# Designing a minibinder for a DUF3806 domain-containing protein

The target was a DUF3806 domain-containing protein from Virgisporangium aliadipatigenens.

Target sequence: MGLFRRRRPGGSRFDRDAPAASTPNTHIQPVNDVERGWITEHLDHLLAVGVDVRDAEQLGAHYDTLLARWLGTPDRLRRDPNPDVNLIGLGLGAHLAGRTGLEWAVVSDEASTEIALYASLGDIMIYPTNAVAKRWVGHEIGFLPDFAEATVQTITHIQAAHRTGS

Starting binder: QLSGDEEIEEPSPEEVERMEEAVEASGSEDEDELILVFLPPRKAEGRVITMPFLLSKKEIRELARQQ

Predicted complex (target, then binder):
Amino acid sequence: MGLFRRRRPGGSRFDRDAPAASTPNTHIQPVNDVERGWITEHLDHLLAVGVDVRDAEQLGAHYDTLLARWLGTPDRLRRDPNPDVNLIGLGLGAHLAGRTGLEWAVVSDEASTEIALYASLGDIMIYPTNAVAKRWVGHEIGFLPDFAEATVQTITHIQAAHRTGS
Amino acid sequence: QLSGDEEIEEPSPEEVERMEEAVEASGSEDEDELILVFLPPRKAEGRVITMPFLLSKKEIRELARQQ
């Protein structure tokens, strides 16, 4: 659990409890039409295979199926996992956006430019594809419903605190 | 496969060196172990996007040999 956290010293942006990163060098932009099209294409695929991203159990079950299938395939025959990681990551992002009102954005700093979810209330950045990638590397079956609940609770708590702290 | 946008550009020698460092730091001898890296920009309307990307130790070593 801790390997990737140390690689990003501002606290892993995909940590379940991670606070919003707030630096003068962070630049946040809306996604452009190409990026939105890419997101929509993945969401359309989930819908076409019968996965309702609003239901964390359905999305989680699909993730578990994909990972178990990949793990059960002999190493020589395993296909590139990155399309599936992106599929589930973008599905998770859409799930969280629907429950929290965070919006898709492109977040840049000195090191990177990444697709994320963002809300100015609370200065909250979430990187759902990173979260899925970490769990895939760790062979973690069954993480997604609990992760989604914990993440929504954290976002709600941060935003409530910012409303009252004004 | 949904699209070809998961493809990466050929990584720079500096990027390959960082990936090799990550392979060494893992300590595992499993050639098929996946390493999480943050890899080269995919060009989307001129904007450079860094993405999490999973490569095996074997794939990273093959990229290094191709350098």
């Amino acid at each position: 659990m801790g390997l990737f956290r140390r690689r990003r010293p501002g606290g892993s942006r995909f940590d379940r409890d991670a606070p919003a990163a707030s630096t003068p060098n962070t630049h946040i932009q809306p996604v452009n039409d190409v990026e939105r099209g890419w997101i929509t294409e993945h969401l359309d695929h989930l819908l076409a295979v019968g996965v309702d991203v609003r239901d964390a159990e359905q999305l989680g079950a699909h993730y578990d199926t994909l990972l178990a299938r990949w793990l059960g395939t002999p190493d020589r025959l395993r296909r590139d996992p990155n399309p599936d990681v992106n599929l589930i990551g973008l599905g998770l992002g859409a799930h969280l956006a629907g429950r929290t009102g965070l919006e898709w954005a492109v977040v840049s700093d000195e090191a990177s430019t990444e697709i994320a979810l963002y809300a100015s209330l609370g200065d909250i950045m979430i990187y759902p594809t990173n979260a899925v990638a970490k769990r895939w590397v760790g062979h973690e079956i069954g993480f997604l419903p609990d992760f989604a609940e914990a993440t929504v609770q954290t976002i709600t708590h941060i935003q409530a605190a910012h409303r009252t702290g004004s | 496969q949904l699209s070809g946008d998961e493809e990466i550009e050929e990584p720079s020698p500096e990027e390959v060196e960082r990936m090799e460092e990550a392979v060494e730091a893992s300590g595992s001898e499993d050639e098929d172990e996946l390493i999480l890296v943050f890899l080269p920009p995919r060009k989307a309307e001129g904007r450079v996007i860094t993405m999490p990307f999973l490569l095996s130790k074997k794939e990273i070593r093959e990229l290094a040999r191709q350098q």

All structures and binding effects described here were computed, not measured.

## 1. D5M + D32N

Binder loop residue D5 had no steady target contact, while D32 lay against the target's like-charged D75. In this binder, D5M + D32N was predicted to boost binding, and the variant became the parent.

M5 packed on target W38, and N32 hydrogen-bonded to D75. Covering an aromatic ring and relieving charge repulsion could each have helped.

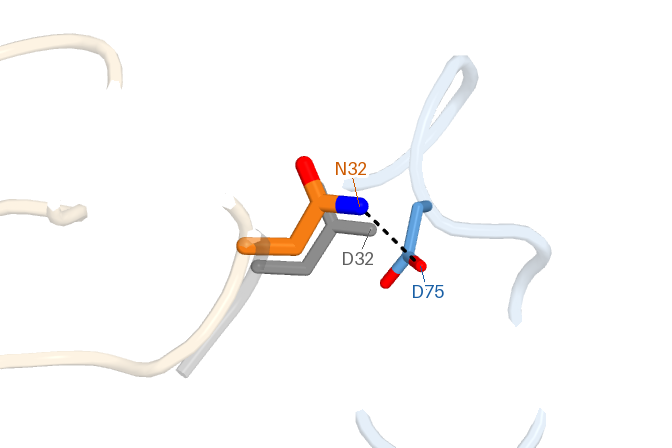
D32N beside target D75, with the old side chain gray, the new one orange and target residues blue. These views use one predicted model apiece and draw its polar contacts as dashes; the discussion ignores those that don't recur across predictions.

## 2. F38E + A44K

In the binder's second strand, F38 packed on target R13 and N130; loop residue A44 had no steady contact. According to the structural model, F38E + A44K left binding essentially unaffected, so the parent stayed.

E38 formed salt bridges with target R13 and R16, a gain perhaps offset by lost packing and the nearby negative charge of target E114. K44 found no partner.

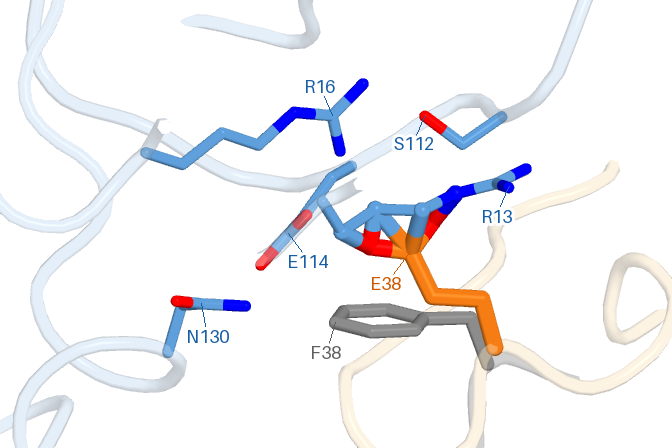
F38E with target R13, R16, E114 and N130.

## 3. L36F + M51L + F53L

Binder strand residues L36, M51 and F53 touched target F14 and A133, W38, and N82, respectively. Here the substitutions lowered predicted binding and were discarded.

F36 reached additionally to target R13 and N130, while binder F38 lost N130, suggesting that the two rings competed for space. L51 kept its W38 contact, but L53 only grazed N82.

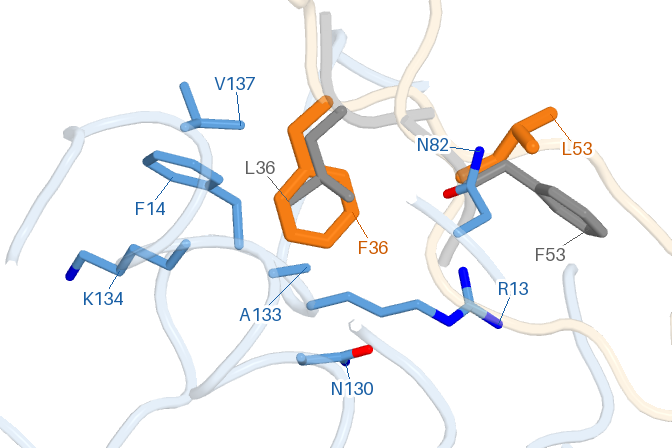
L36F and F53L with target R13, F14, N82, N130 and A133.

## 4. S3G + E6V

Near the binder's N-terminus, S3 hydrogen-bonded to target W38 and E6 to target H42. The computed effect of S3G + E6V on binding was neutral, and the parent was retained.

Both new residues merely brushed the target. The lost hydrogen bonds may have been worth little, as is common where water competes for them.

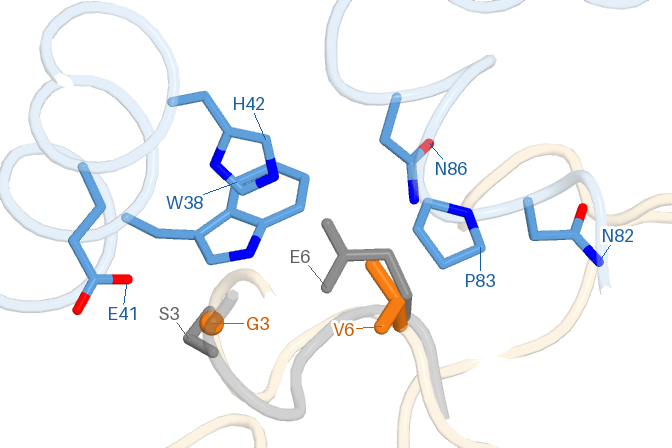
S3G and E6V with target W38, E41, H42 and N86.

## 5. L34W + T50S

Binder L34 packed on target W70, and T50, in the third strand, paired backbone to backbone with target T113. In this binder, L34W + T50S sharply reduced predicted binding and was dropped.

W34 touched target W70 and P81, and S50 kept the pairing. However, binder N32 lost its hydrogen bond to D75, and F38 its packing on N130. The bulky indole may have displaced its neighbors, although serine's weaker strand preference could also have mattered.

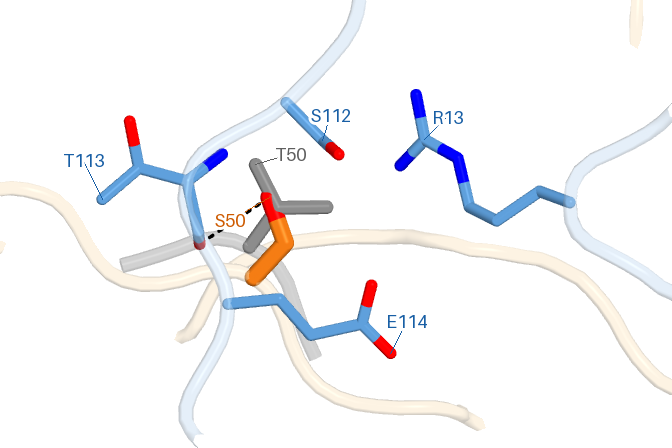
T50S with target S112, T113 and E114.

## 6. E45W + L54Q

Binder loop residue E45 rested on target V34. L54 packed against target P81, W136 and V137, and its backbone hydrogen-bonded to N82. According to the structural model, E45W + L54Q greatly decreased binding, so the parent stood.

The variant could not be placed reliably on the target. Polar glutamine probably suited leucine's hydrophobic site poorly, but the tryptophan may have shared responsibility.

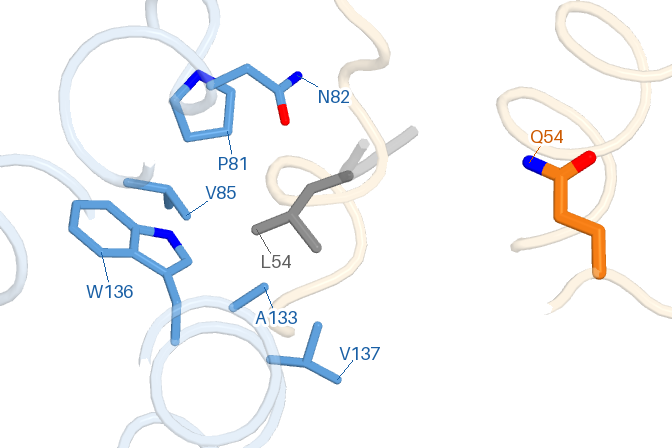
L54Q laid onto the parent's pose, with target P81, N82, W136 and V137.

## 7. E6D + L36F + F38I

Binder E6 hydrogen-bonded to target H42, L36 touched F14 and A133, and F38 touched R13 and N130. Here the substitutions lowered modelled binding and were not kept.

D6 had no steady contact, I38 touched only R13, and F36 again spread to R13 and N130. Variants 3 and 7 shared L36F, hinting that a ring fitted poorly there even beside a smaller neighbor.

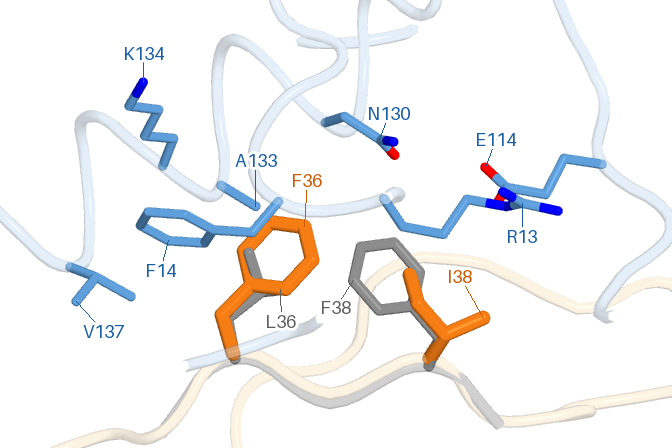
L36F and F38I with target R13, F14, N130 and A133.

## 8. F38L + L54F

Binder F38 lay on target R13 and N130, and L54 against target P81, W136 and V137. The predicted effect of F38L + L54F on binding was severely detrimental, and the parent remained.

No dependable binding geometry emerged. Because position 38 had tolerated glutamate, suspicion fell more on L54F: that site may have required leucine's shape as well as its hydrophobicity.

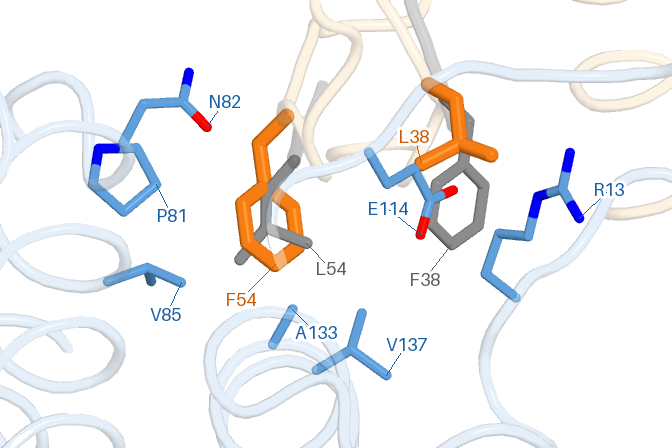
F38L and L54F with target R13, P81, N82 and V137.

## 9. L2A + E6D

Binder L2 lay along a target helix at E41, H42 and H45, and E6 hydrogen-bonded to H42. In this binder, L2A + E6D did not appreciably alter predicted binding and was set aside.

A2 made no steady contact, while D6 hydrogen-bonded to target W38 and N86. Either these changes balanced, or L2 contributed little.

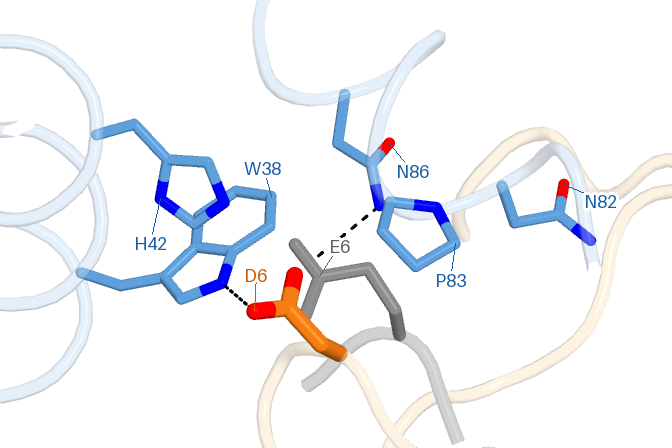
E6D with target W38, H42 and N86.

## 10. L36I + E45A

Binder L36 contacted target F14 and A133, and E45 contacted target V34. According to the structural model, L36I + E45A left binding about the same, so the parent continued.

I36 kept leucine's partners and added target V137, while A45 still touched V34. Position 36 apparently accepted another aliphatic residue of equal size, and position 45 seemed not to need its charge.

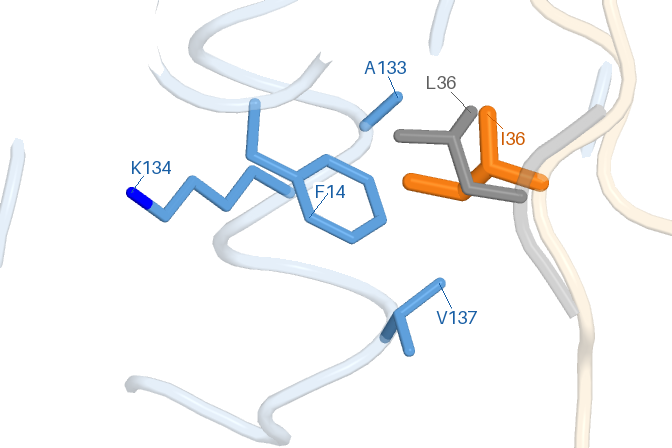
L36I with target F14, A133 and V137.

## 11. P41A + K43L + I49L

In the binder's second strand, P41 and K43 had no steady target contacts; in the third, I49 packed on target T113 and I115. Here the substitutions raised predicted binding substantially, and the variant became the parent.

L43 packed on target E35 and W38, and L49 added E35 to isoleucine's contacts, plausibly extending the nonpolar cover over this helix. A41 stayed off the target, though replacing proline may have regularized the strand. The individual contributions could not be separated.

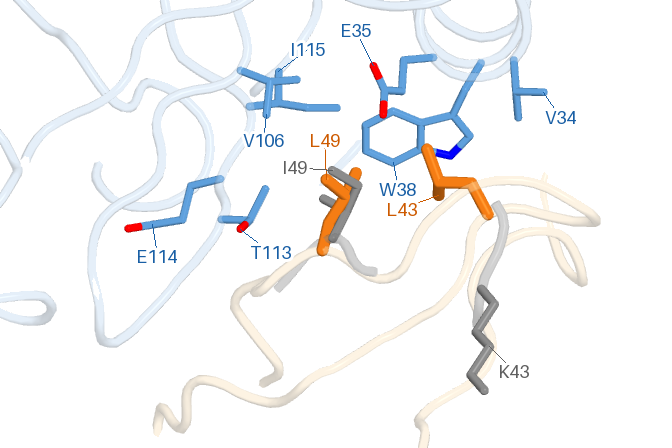
K43L and I49L with target E35, W38, T113 and I115.

## 12. E6F + F53L

Binder E6 now packed on target W38 and hydrogen-bonded to W38 and N86, while F53 only skimmed target N82. The modelled effect of E6F + F53L on binding was neutral, and neither was adopted.

F6 packed on W38, perhaps compensating for the lost hydrogen bonds. L53 remained as peripheral as the phenylalanine had been.

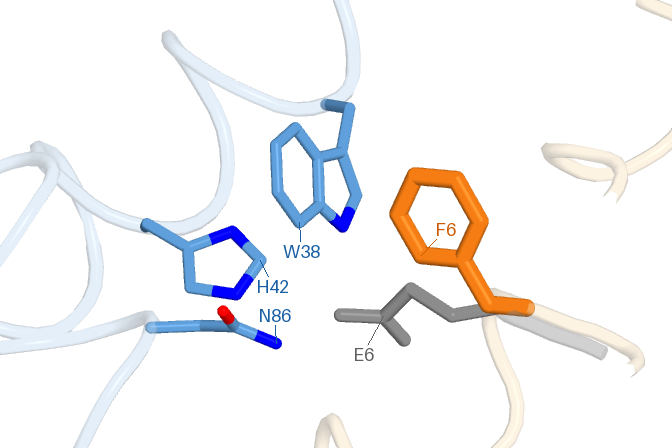
E6F with target W38, H42 and N86.

## 13. L2H + L34V

Binder L2 touched target E41, H42 and H45, and L34 touched target W70. In this binder, L2H + L34V made no clear difference to predicted binding, so the parent was kept.

H2 had no steady contact, again suggesting that L2 was dispensable. V34 still reached W70, so a smaller aliphatic side chain seemed sufficient.

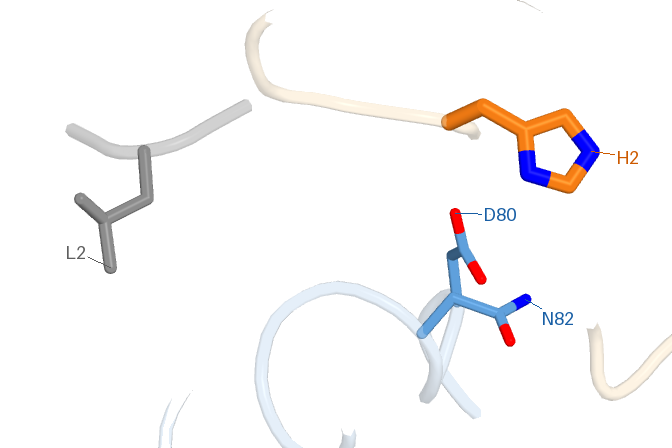
L2H, with the parent laid onto the variant's pose, and target D80 and N82.

## 14. F38N + G46I

Binder F38 packed on target R13 and N130, and loop residue G46 lightly touched target V34. According to the structural model, F38N + G46I decreased binding drastically and was rejected.

The binder's placement became uncertain. Asparagine offered neither phenylalanine's broad surface nor glutamate's charge, and isoleucine may have strained a loop that relied on glycine's flexibility.

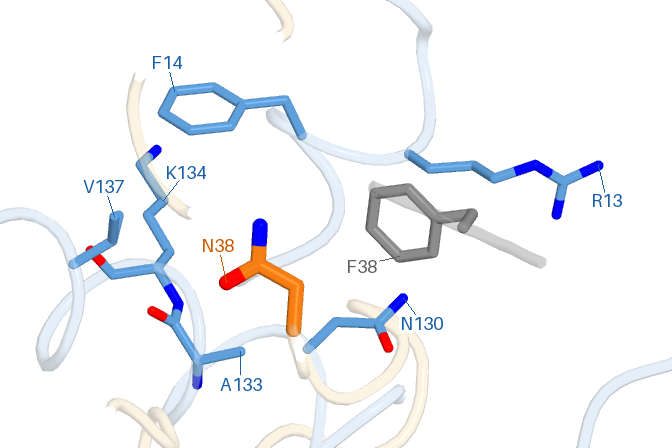
F38N laid onto the parent's pose, with target R13, F14 and N130.

## 15. Q1M + L2Y

Binder Q1 had no steady contact, and L2 lay on target E41, H42 and H45. Here Q1M + L2Y kept predicted binding steady, leaving the parent in place.

M1 grazed E41. Y2 packed on target H42, H45, P83 and L87 and hydrogen-bonded to P83 and D84. These contacts did not explain the lack of gain.

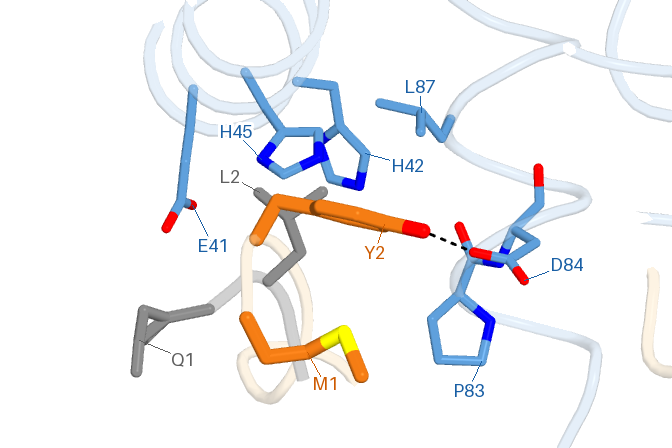
Q1M and L2Y with target H42, H45, P83, D84 and L87.

## 16. L34I + L49H + L54R

Binder L34 touched target W70; L49 touched E35, T113 and I115; and L54 touched P81, A133, W136 and V137. The computed effect of the substitutions on binding was strongly detrimental, and they were discarded.

The binder shifted. I34 lost W70, H49 hydrogen-bonded to E35, and R54 moved to W70 and P81, abandoning A133, W136 and V137. Arginine's charge probably suited that hydrophobic patch poorly, though the other substitutions may have contributed.

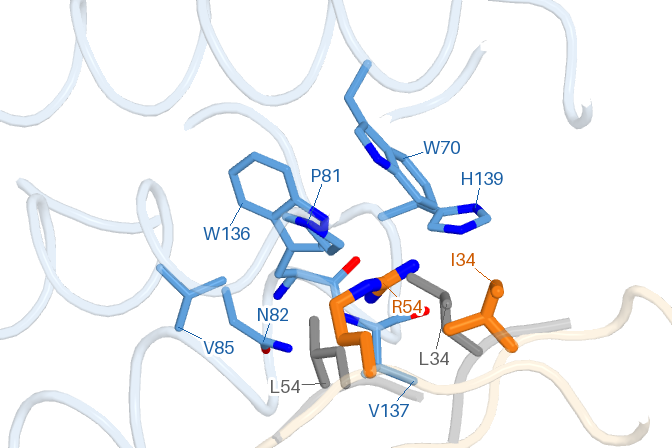
L34I and L54R with target W70, P81, W136 and V137.

## 17. S3G + E6V

In the current parent, S3 had no steady contact, while E6 packed on target W38 and hydrogen-bonded to W38 and N86. In this binder, S3G + E6V was predicted to boost binding, and it was carried forward.

G3 brushed target P83, and V6 packed on W38. The same pair had been neutral in variant 4. Now S3 had no hydrogen bond to lose, and valine may have complemented binder L43 on the same tryptophan.

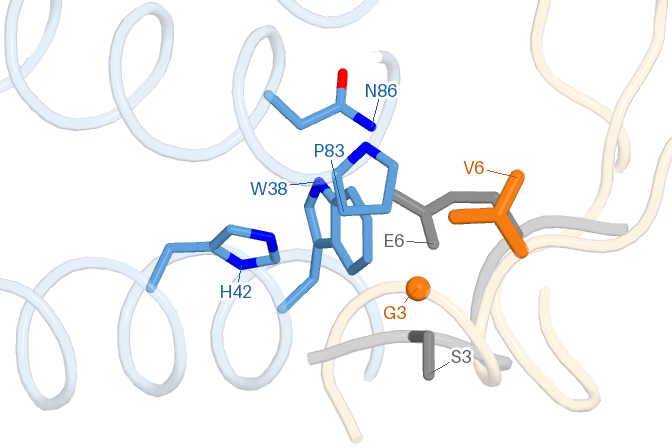
S3G and E6V with target W38, P83 and N86.

## The resulting design

Variant 17 was the best overall, with a confidently modelled interface and far better predicted binding than the start. It carried S3G + D5M + E6V + D32N + P41A + K43L + I49L.

Final binder: QLGGMVEIEEPSPEEVERMEEAVEASGSEDENELILVFLPARLAEGRVLTMPFLLSKKEIRELARQQ

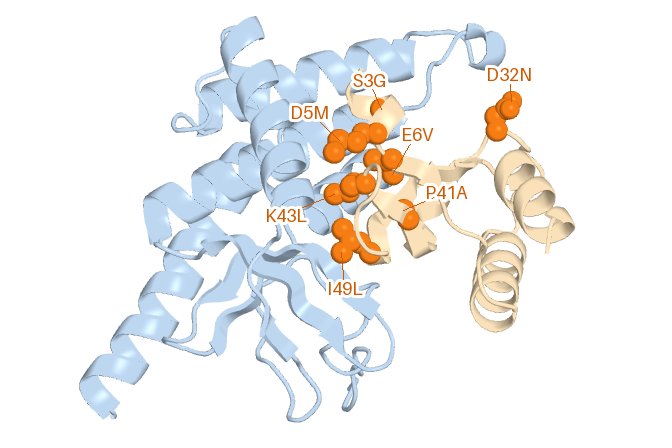
The final complex, with the target pale blue, the binder pale orange and side chains changed from the start as orange spheres.

## What the predictions favored

The predictions favored nonpolar packing around target W38, supplied by binder M5, V6, L43 and M51, with L49 covering E35, T113 and I115. Binder T50 paired its backbone with target T113, and R47 formed a salt bridge with E35 and hydrogen bonds with Q29 and P30, although R47 was never varied.

Leucine appeared important at binder position 54, against target P81, A133, W136 and V137. Every variant replacing it fared far worse, though each carried other substitutions. Modest aliphatic residues suited position 36 (leucine or isoleucine, on target A133) and position 34 (leucine or valine, on target W70). Position 38 accepted phenylalanine or glutamate opposite target R13, and neutral asparagine at position 32 accompanied a gain beside target D75. Positions 2 and 53 seemed to matter little.

The predictions argued against large rings at positions 34 and 36, against replacing L54, and, more tentatively, against F38N or G46I. Extra contacts alone did not ensure a gain, and substitutions that were neutral in one parent could help in another.